Client: What surface of the target does the binder cover?

Consultant: A patch of helices and neighbouring loops on an anti-anti-sigma factor from Carboxydocella, mixing hydrophobic and polar side chains. All structures and outcomes here are computational estimates, and none has been measured.

Client: The target sequence is MLQVEKERLGERALIKISGALDLGTADAFKQQLVPLLLGETEVVFNFCGVKFIDSTGMGAVLDFLEELTLLGVTVTGWEIGPTLFEILQLLGMVVPAENGWVLKATDKEIPLALVCRDQ

The starting 72-residue minibinder is SLLEAIKDLRDTVFEYAPDMPDITIRKFYARLYDLAQEAIRADKEDDDELREEVEEKFREAEEELFEVIESN

Each mutant is compared with the template, the best design so far. What happens with the binder swaps A36R and K44R?

Consultant: Both sit in helix 2, with no known partners because the starting design has no reliable pose. The mutant is inferior by the score. It too lacks a dependable placement, so contacts cannot explain why.

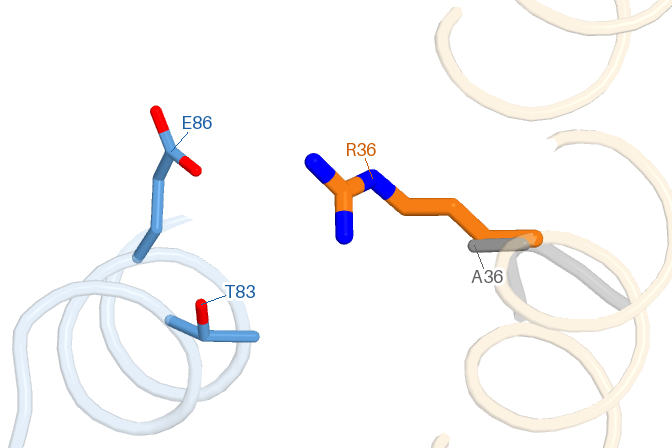
A36R near target Thr83 and Glu86, with the old binder laid onto the new pose; old side chains are gray, new ones orange and target residues blue. The close-ups each come from a single predicted structure, whose polar contacts are dashed; only those that persist from model to model count as bonds in the text.

Client: And D34L with Q37E?

Consultant: These helix 2 positions also have no established contacts. Predicted binding is weaker, and the pose remains too uncertain to suggest a cause.

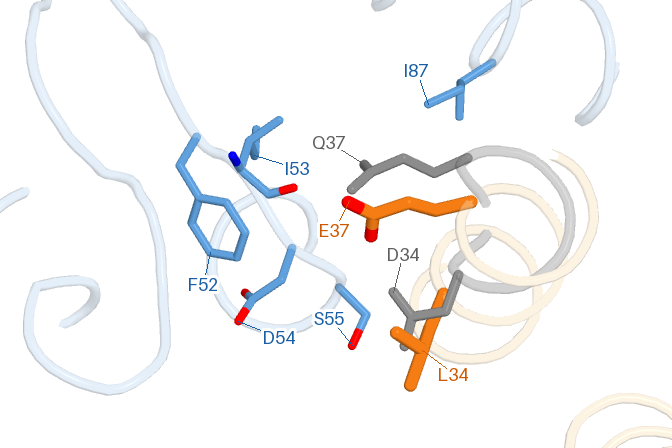
Q37E and D34L with target Phe52, Asp54, Ser55 and Ile87.

Client: What about A30L and Q37R?

Consultant: Again both are in helix 2, without defined partners. This mutant is far superior by the score and becomes the template. A clear pose emerges, with Leu30 against target Met58 and Gly59, and Arg37 along target Phe52, Asp54 and Ile87. Leucine probably fills the space over the glycine, while arginine offers a long stem and a positive charge near the aspartate. Their separate contributions are unknown.

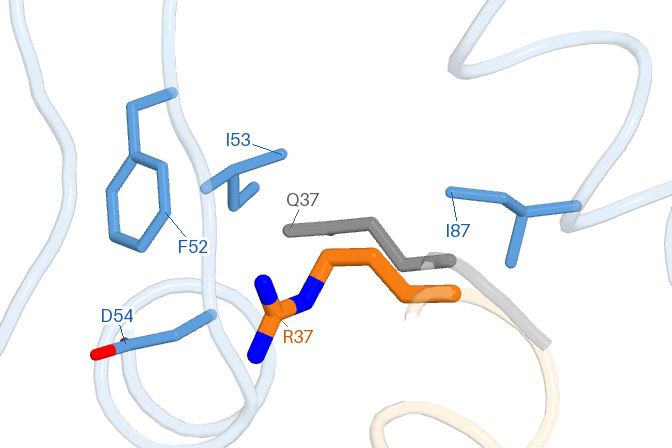
Q37R with target Phe52, Ile53, Asp54 and Ile87.

Client: How do R10K and D34L fare on that template?

Consultant: Arg10, in helix 1, hydrogen-bonds to the backbone of target Leu90 and touches Leu91. Asp34 hydrogen-bonds to both the side chain and backbone of target Ser55. The pair is predicted to be very harmful, leaving no trustworthy pose. Leucine cannot make aspartate's hydrogen bonds, which is a plausible cause.

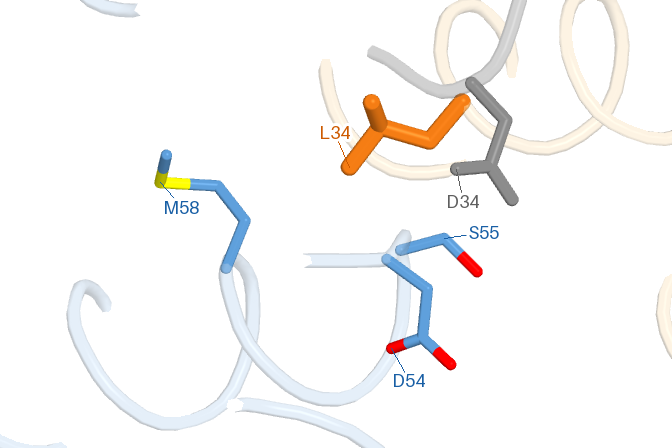
D34L with target Asp54, Ser55 and Met58.

Client: What do I6V and A36D do?

Consultant: Ile6, in helix 1, grazes target Leu90 and Leu91, and Ala36 rests on both. Predicted binding is much weaker, and the placement becomes uncertain. A negative charge against two leucines seems costly, though the smaller valine may contribute.

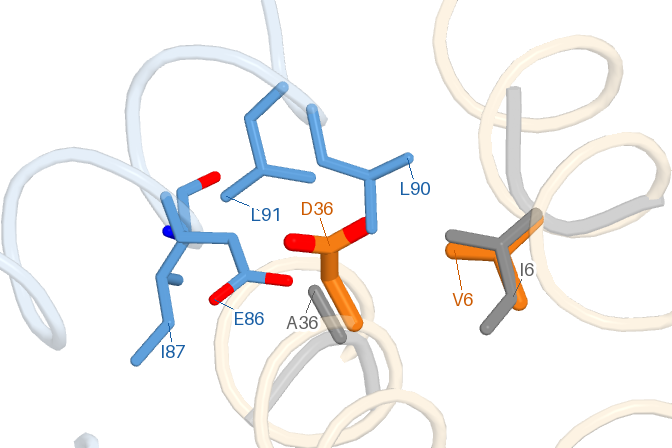
A36D and I6V laid onto the earlier pose, with target Glu86, Ile87, Leu90 and Leu91.

Client: Suppose the swaps are D34Y and I40L.

Consultant: Asp34 holds target Ser55, while Ile40, in helix 2, meets target Glu86, Ile87 and Leu90. By the score, the mutant is far inferior, and it has no convincing pose. Tyrosine is probably too long to reproduce the bonds to the serine; the leucine's effect is unresolved.

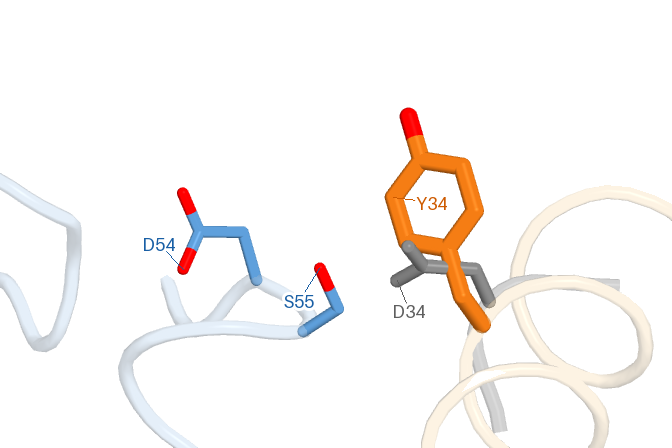
D34Y with target Asp54 and Ser55.

Client: And R10V with R26H?

Consultant: Arg10 reaches target Leu90 and Leu91, and Arg26, in helix 2, forms a salt bridge with target Asp63. Together the swaps are predicted to do great harm. No firm pose survives, perhaps because both replacements are shorter and largely uncharged, making that salt bridge unlikely.

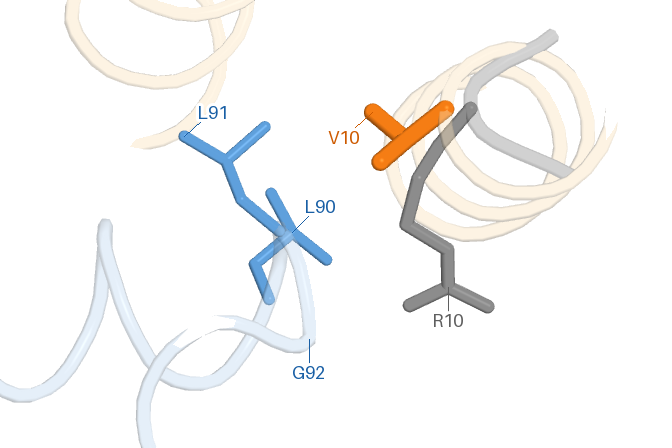
R10V with target Leu90, Leu91 and Gly92.

Client: What about L32F and R37W?

Consultant: Leu32, in helix 2, just brushes target Leu91, and Arg37 lies over target Phe52, Asp54 and Ile87. The prediction is for much weaker binding, without a reliable placement. The rings may crowd the interface, and tryptophan offers the aspartate no opposite charge.

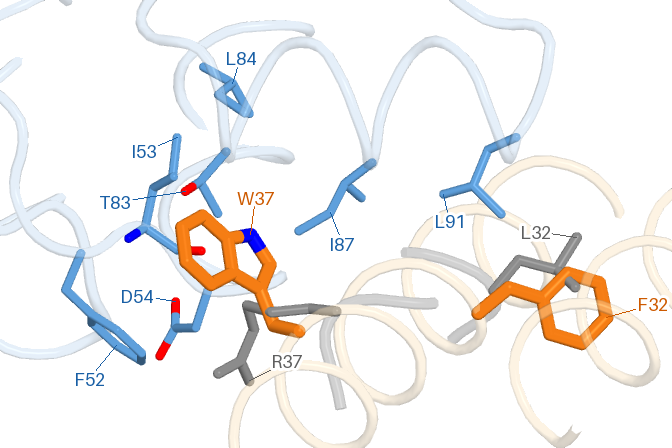
R37W and L32F with target Phe52, Asp54, Ile87 and Leu91.

Client: How about I6M and L32I?

Consultant: Ile6 lightly touches target Leu90 and Leu91, and Leu32 skims the latter. This mutant is far inferior by the score. Yet Met6 sits against Leu90 and Ile32 against Leu91, so the contacts leave the drop unexplained.

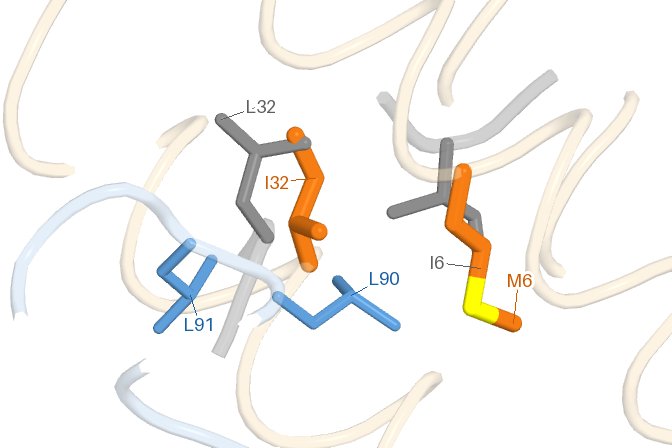
L32I and I6M with target Leu90 and Leu91.

Client: What comes of Y33K and A36V?

Consultant: Tyr33, in helix 2, nestles among target Ile53, Asp54, Ser55, Met58, Leu84, Ile87 and Leu91, and hydrogen-bonds to the Ile53 backbone. Ala36 touches target Leu90 and Leu91. The pair is predicted to be very harmful, and the pose turns doubtful. Lysine likely suits this mostly hydrophobic pocket poorly, and valine may add crowding.

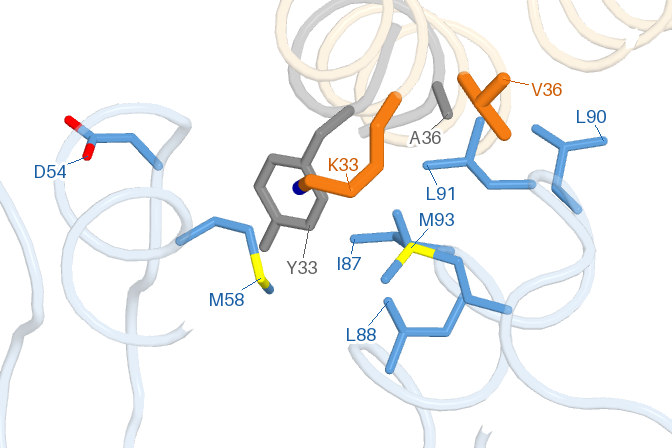
Y33K and A36V laid onto the earlier pose, with target Met58, Ile87, Leu90 and Leu91.

Client: And I6A with L32S?

Consultant: The old side chains make only glancing contact, around target Leu90 and Leu91. Predicted binding is far weaker, with no settled pose. Such light contacts hardly explain that; shrinking both may loosen the binder's own core.

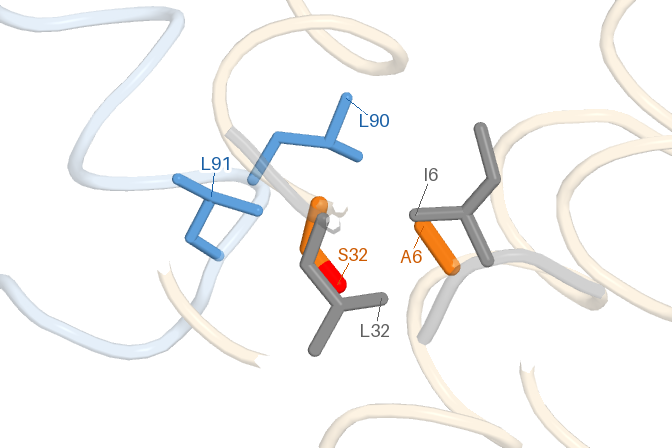
I6A and L32S with target Leu90 and Leu91.

Client: What of D34H and I40V?

Consultant: Asp34 bonds to target Ser55, and Ile40 covers target Glu86, Ile87 and Leu90. The score marks this mutant as far inferior, and its placement is unreliable. Histidine may miss the serine, while valine offers less surface for packing.

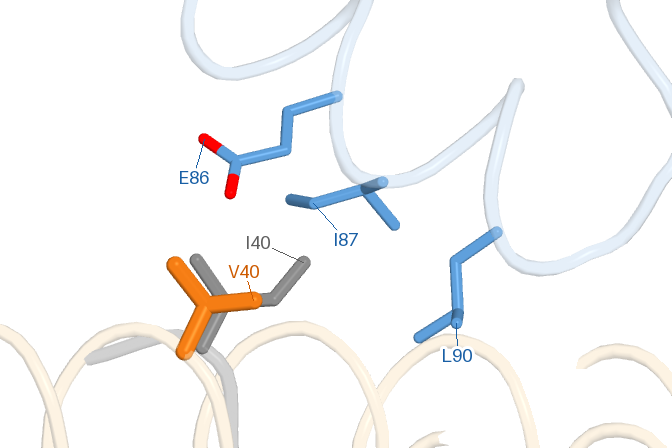
I40V laid onto the earlier pose, with target Glu86, Ile87 and Leu90.

Client: How do R10M and L30Q behave?

Consultant: Arg10 contacts target Leu90 and Leu91, and Leu30 lies on target Met58 and Gly59. These swaps are predicted to be very harmful. Met10 now touches target Leu91 and Met93, Gln30 hydrogen-bonds to the target's Ser55 backbone, and binder Phe14 reaches target Gly92. The new contacts apparently fail to replace the leucine's packing, the charge at position 10, or both.

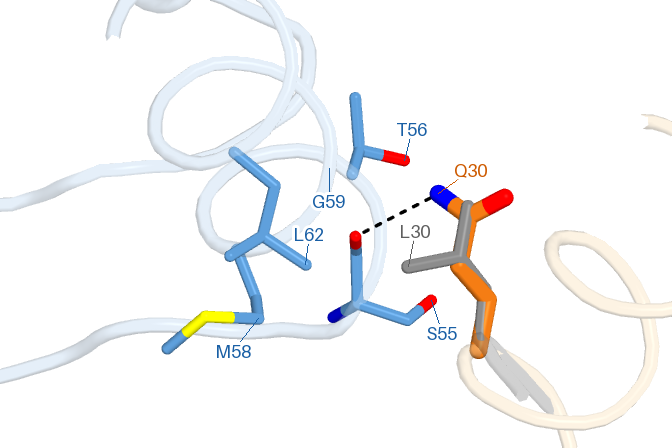
L30Q with target Ser55, Met58 and Gly59.

Client: What happens with L30H and Y33S?

Consultant: Leu30 covers target Met58 and Gly59, and Tyr33 fills the adjacent pocket. Binding is predicted to be much weaker. The binder shifts to a different pose, where His30 touches target Leu9 and Val44 and hydrogen-bonds to Glu79, while Ser33 grazes target Asn99. Removing both hydrophobic anchors probably costs it the original site.

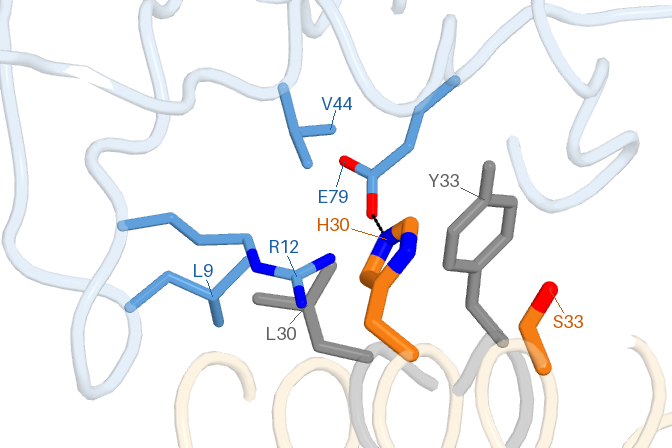
Y33S and L30H, with the old binder laid onto the new pose near target Leu9, Val44 and Glu79.

Client: And R10Y alone?

Consultant: Arg10 bonds to the backbone of target Leu90 and leans on Leu91. The mutant is far inferior by the score and lacks a credible pose. A stiff, neutral ring seems a poor substitute for a flexible, positive chain at this helix end of the target, where backbone carbonyls tend to be exposed.

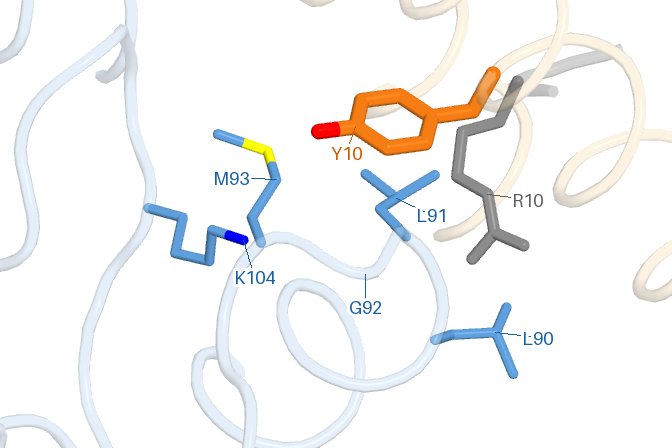
R10Y with target Leu90, Leu91, Gly92 and Met93.

Client: What about Y33F and I40F?

Consultant: Tyr33 occupies the pocket and bonds to the backbone of target Ile53, while Ile40 meets target Glu86, Ile87 and Leu90. The pair is predicted to be helpful, and this mutant becomes the template. Phe33 gives up the hydrogen bond but keeps the packing and adds target Leu88. Phe40 retains the same partners, and binder Ala36 loses touch with target Leu91. The pocket may prefer a wholly nonpolar ring, or Phe40 may cover its patch better; either could supply the gain.

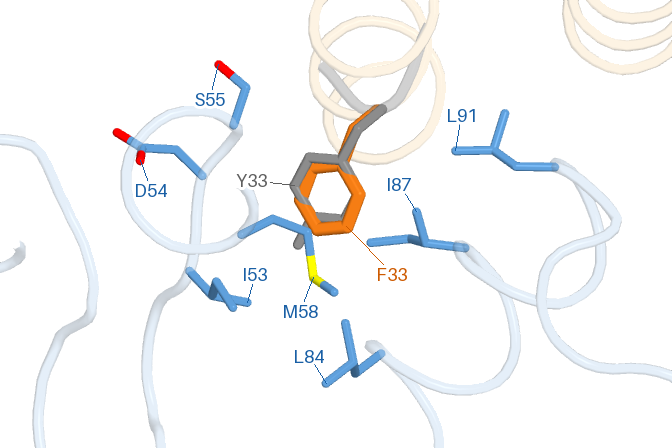
Y33F with target Ile53, Met58, Leu84, Ile87 and Leu91.

Client: How do L30R and R37M do?

Consultant: Leu30 rests on target Met58 and Gly59, and Arg37 on target Phe52, Asp54 and Ile87. Predicted binding is far weaker, and the pose is again uncertain. The mutant puts charge on a nonpolar spot and removes it beside an aspartate, and both may hurt.

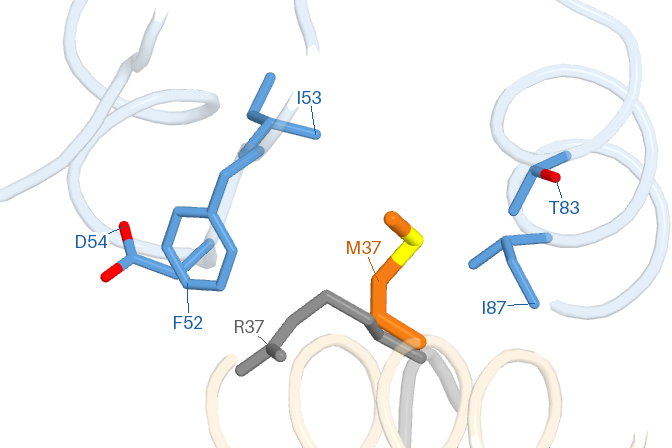
R37M with target Phe52, Asp54 and Ile87.

Client: And R10K alone?

Consultant: Arg10 has its hydrogen bond to the target's Leu90 backbone and its contact with Leu91. The mutant is superior by the score and becomes the template. Lys10 keeps only the Leu91 contact, and binder Leu32 now packs there too. The hydrogen bond appears dispensable, and a slimmer positive chain may allow a closer fit. This also points to D34L as the problem when the two were paired, although the template differed.

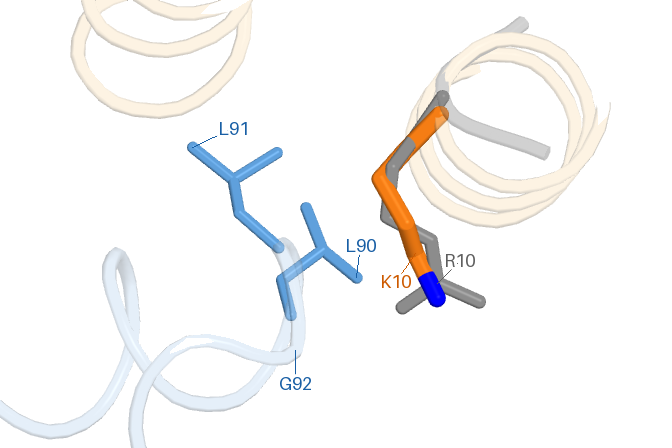
R10K with target Leu90, Leu91 and Gly92.

Client: Which design is best overall?

Consultant: That last mutant, carrying R10K, A30L, Y33F, Q37R and I40F. It is far superior to the start by the score, and its interface is predicted with confidence.

Its sequence is SLLEAIKDLKDTVFEYAPDMPDITIRKFYLRLFDLAREAFRADKEDDDELREEVEEKFREAEEELFEVIESN

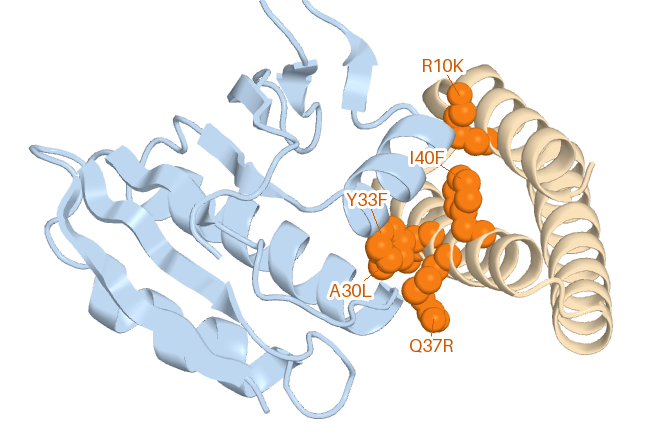
The final complex, with the target pale blue, the binder pale orange and side chains that differ from the start as orange spheres.

Client: So what does this target want from a binder?

Consultant: The predictions favor a hydrophobic centre on helix 2. Phe33 fills the pocket lined by target Ile53, Met58, Leu84, Ile87, Leu88 and Leu91. Leu30 covers target Met58 and Gly59, Phe40 covers target Ile87 and Leu90, and Tyr29, never varied, meets target Leu62, Leu91 and Met93.

Around that centre they favor matched polar groups: Asp34 bonded to target Ser55, Arg37 beside target Asp54, and salt bridges from Arg26 to target Asp63 and from Lys44 to target Glu86. Position 10 does best with a flexible positive chain, especially lysine.

They argue against polar or charged replacements at binder positions 30 and 33, giving up Asp34 or the charges at 10, 26 and 37, enlarging Ala36, and disturbing Ile6 and Leu32. Most of these warnings come from paired swaps, so the blame on any single position remains tentative.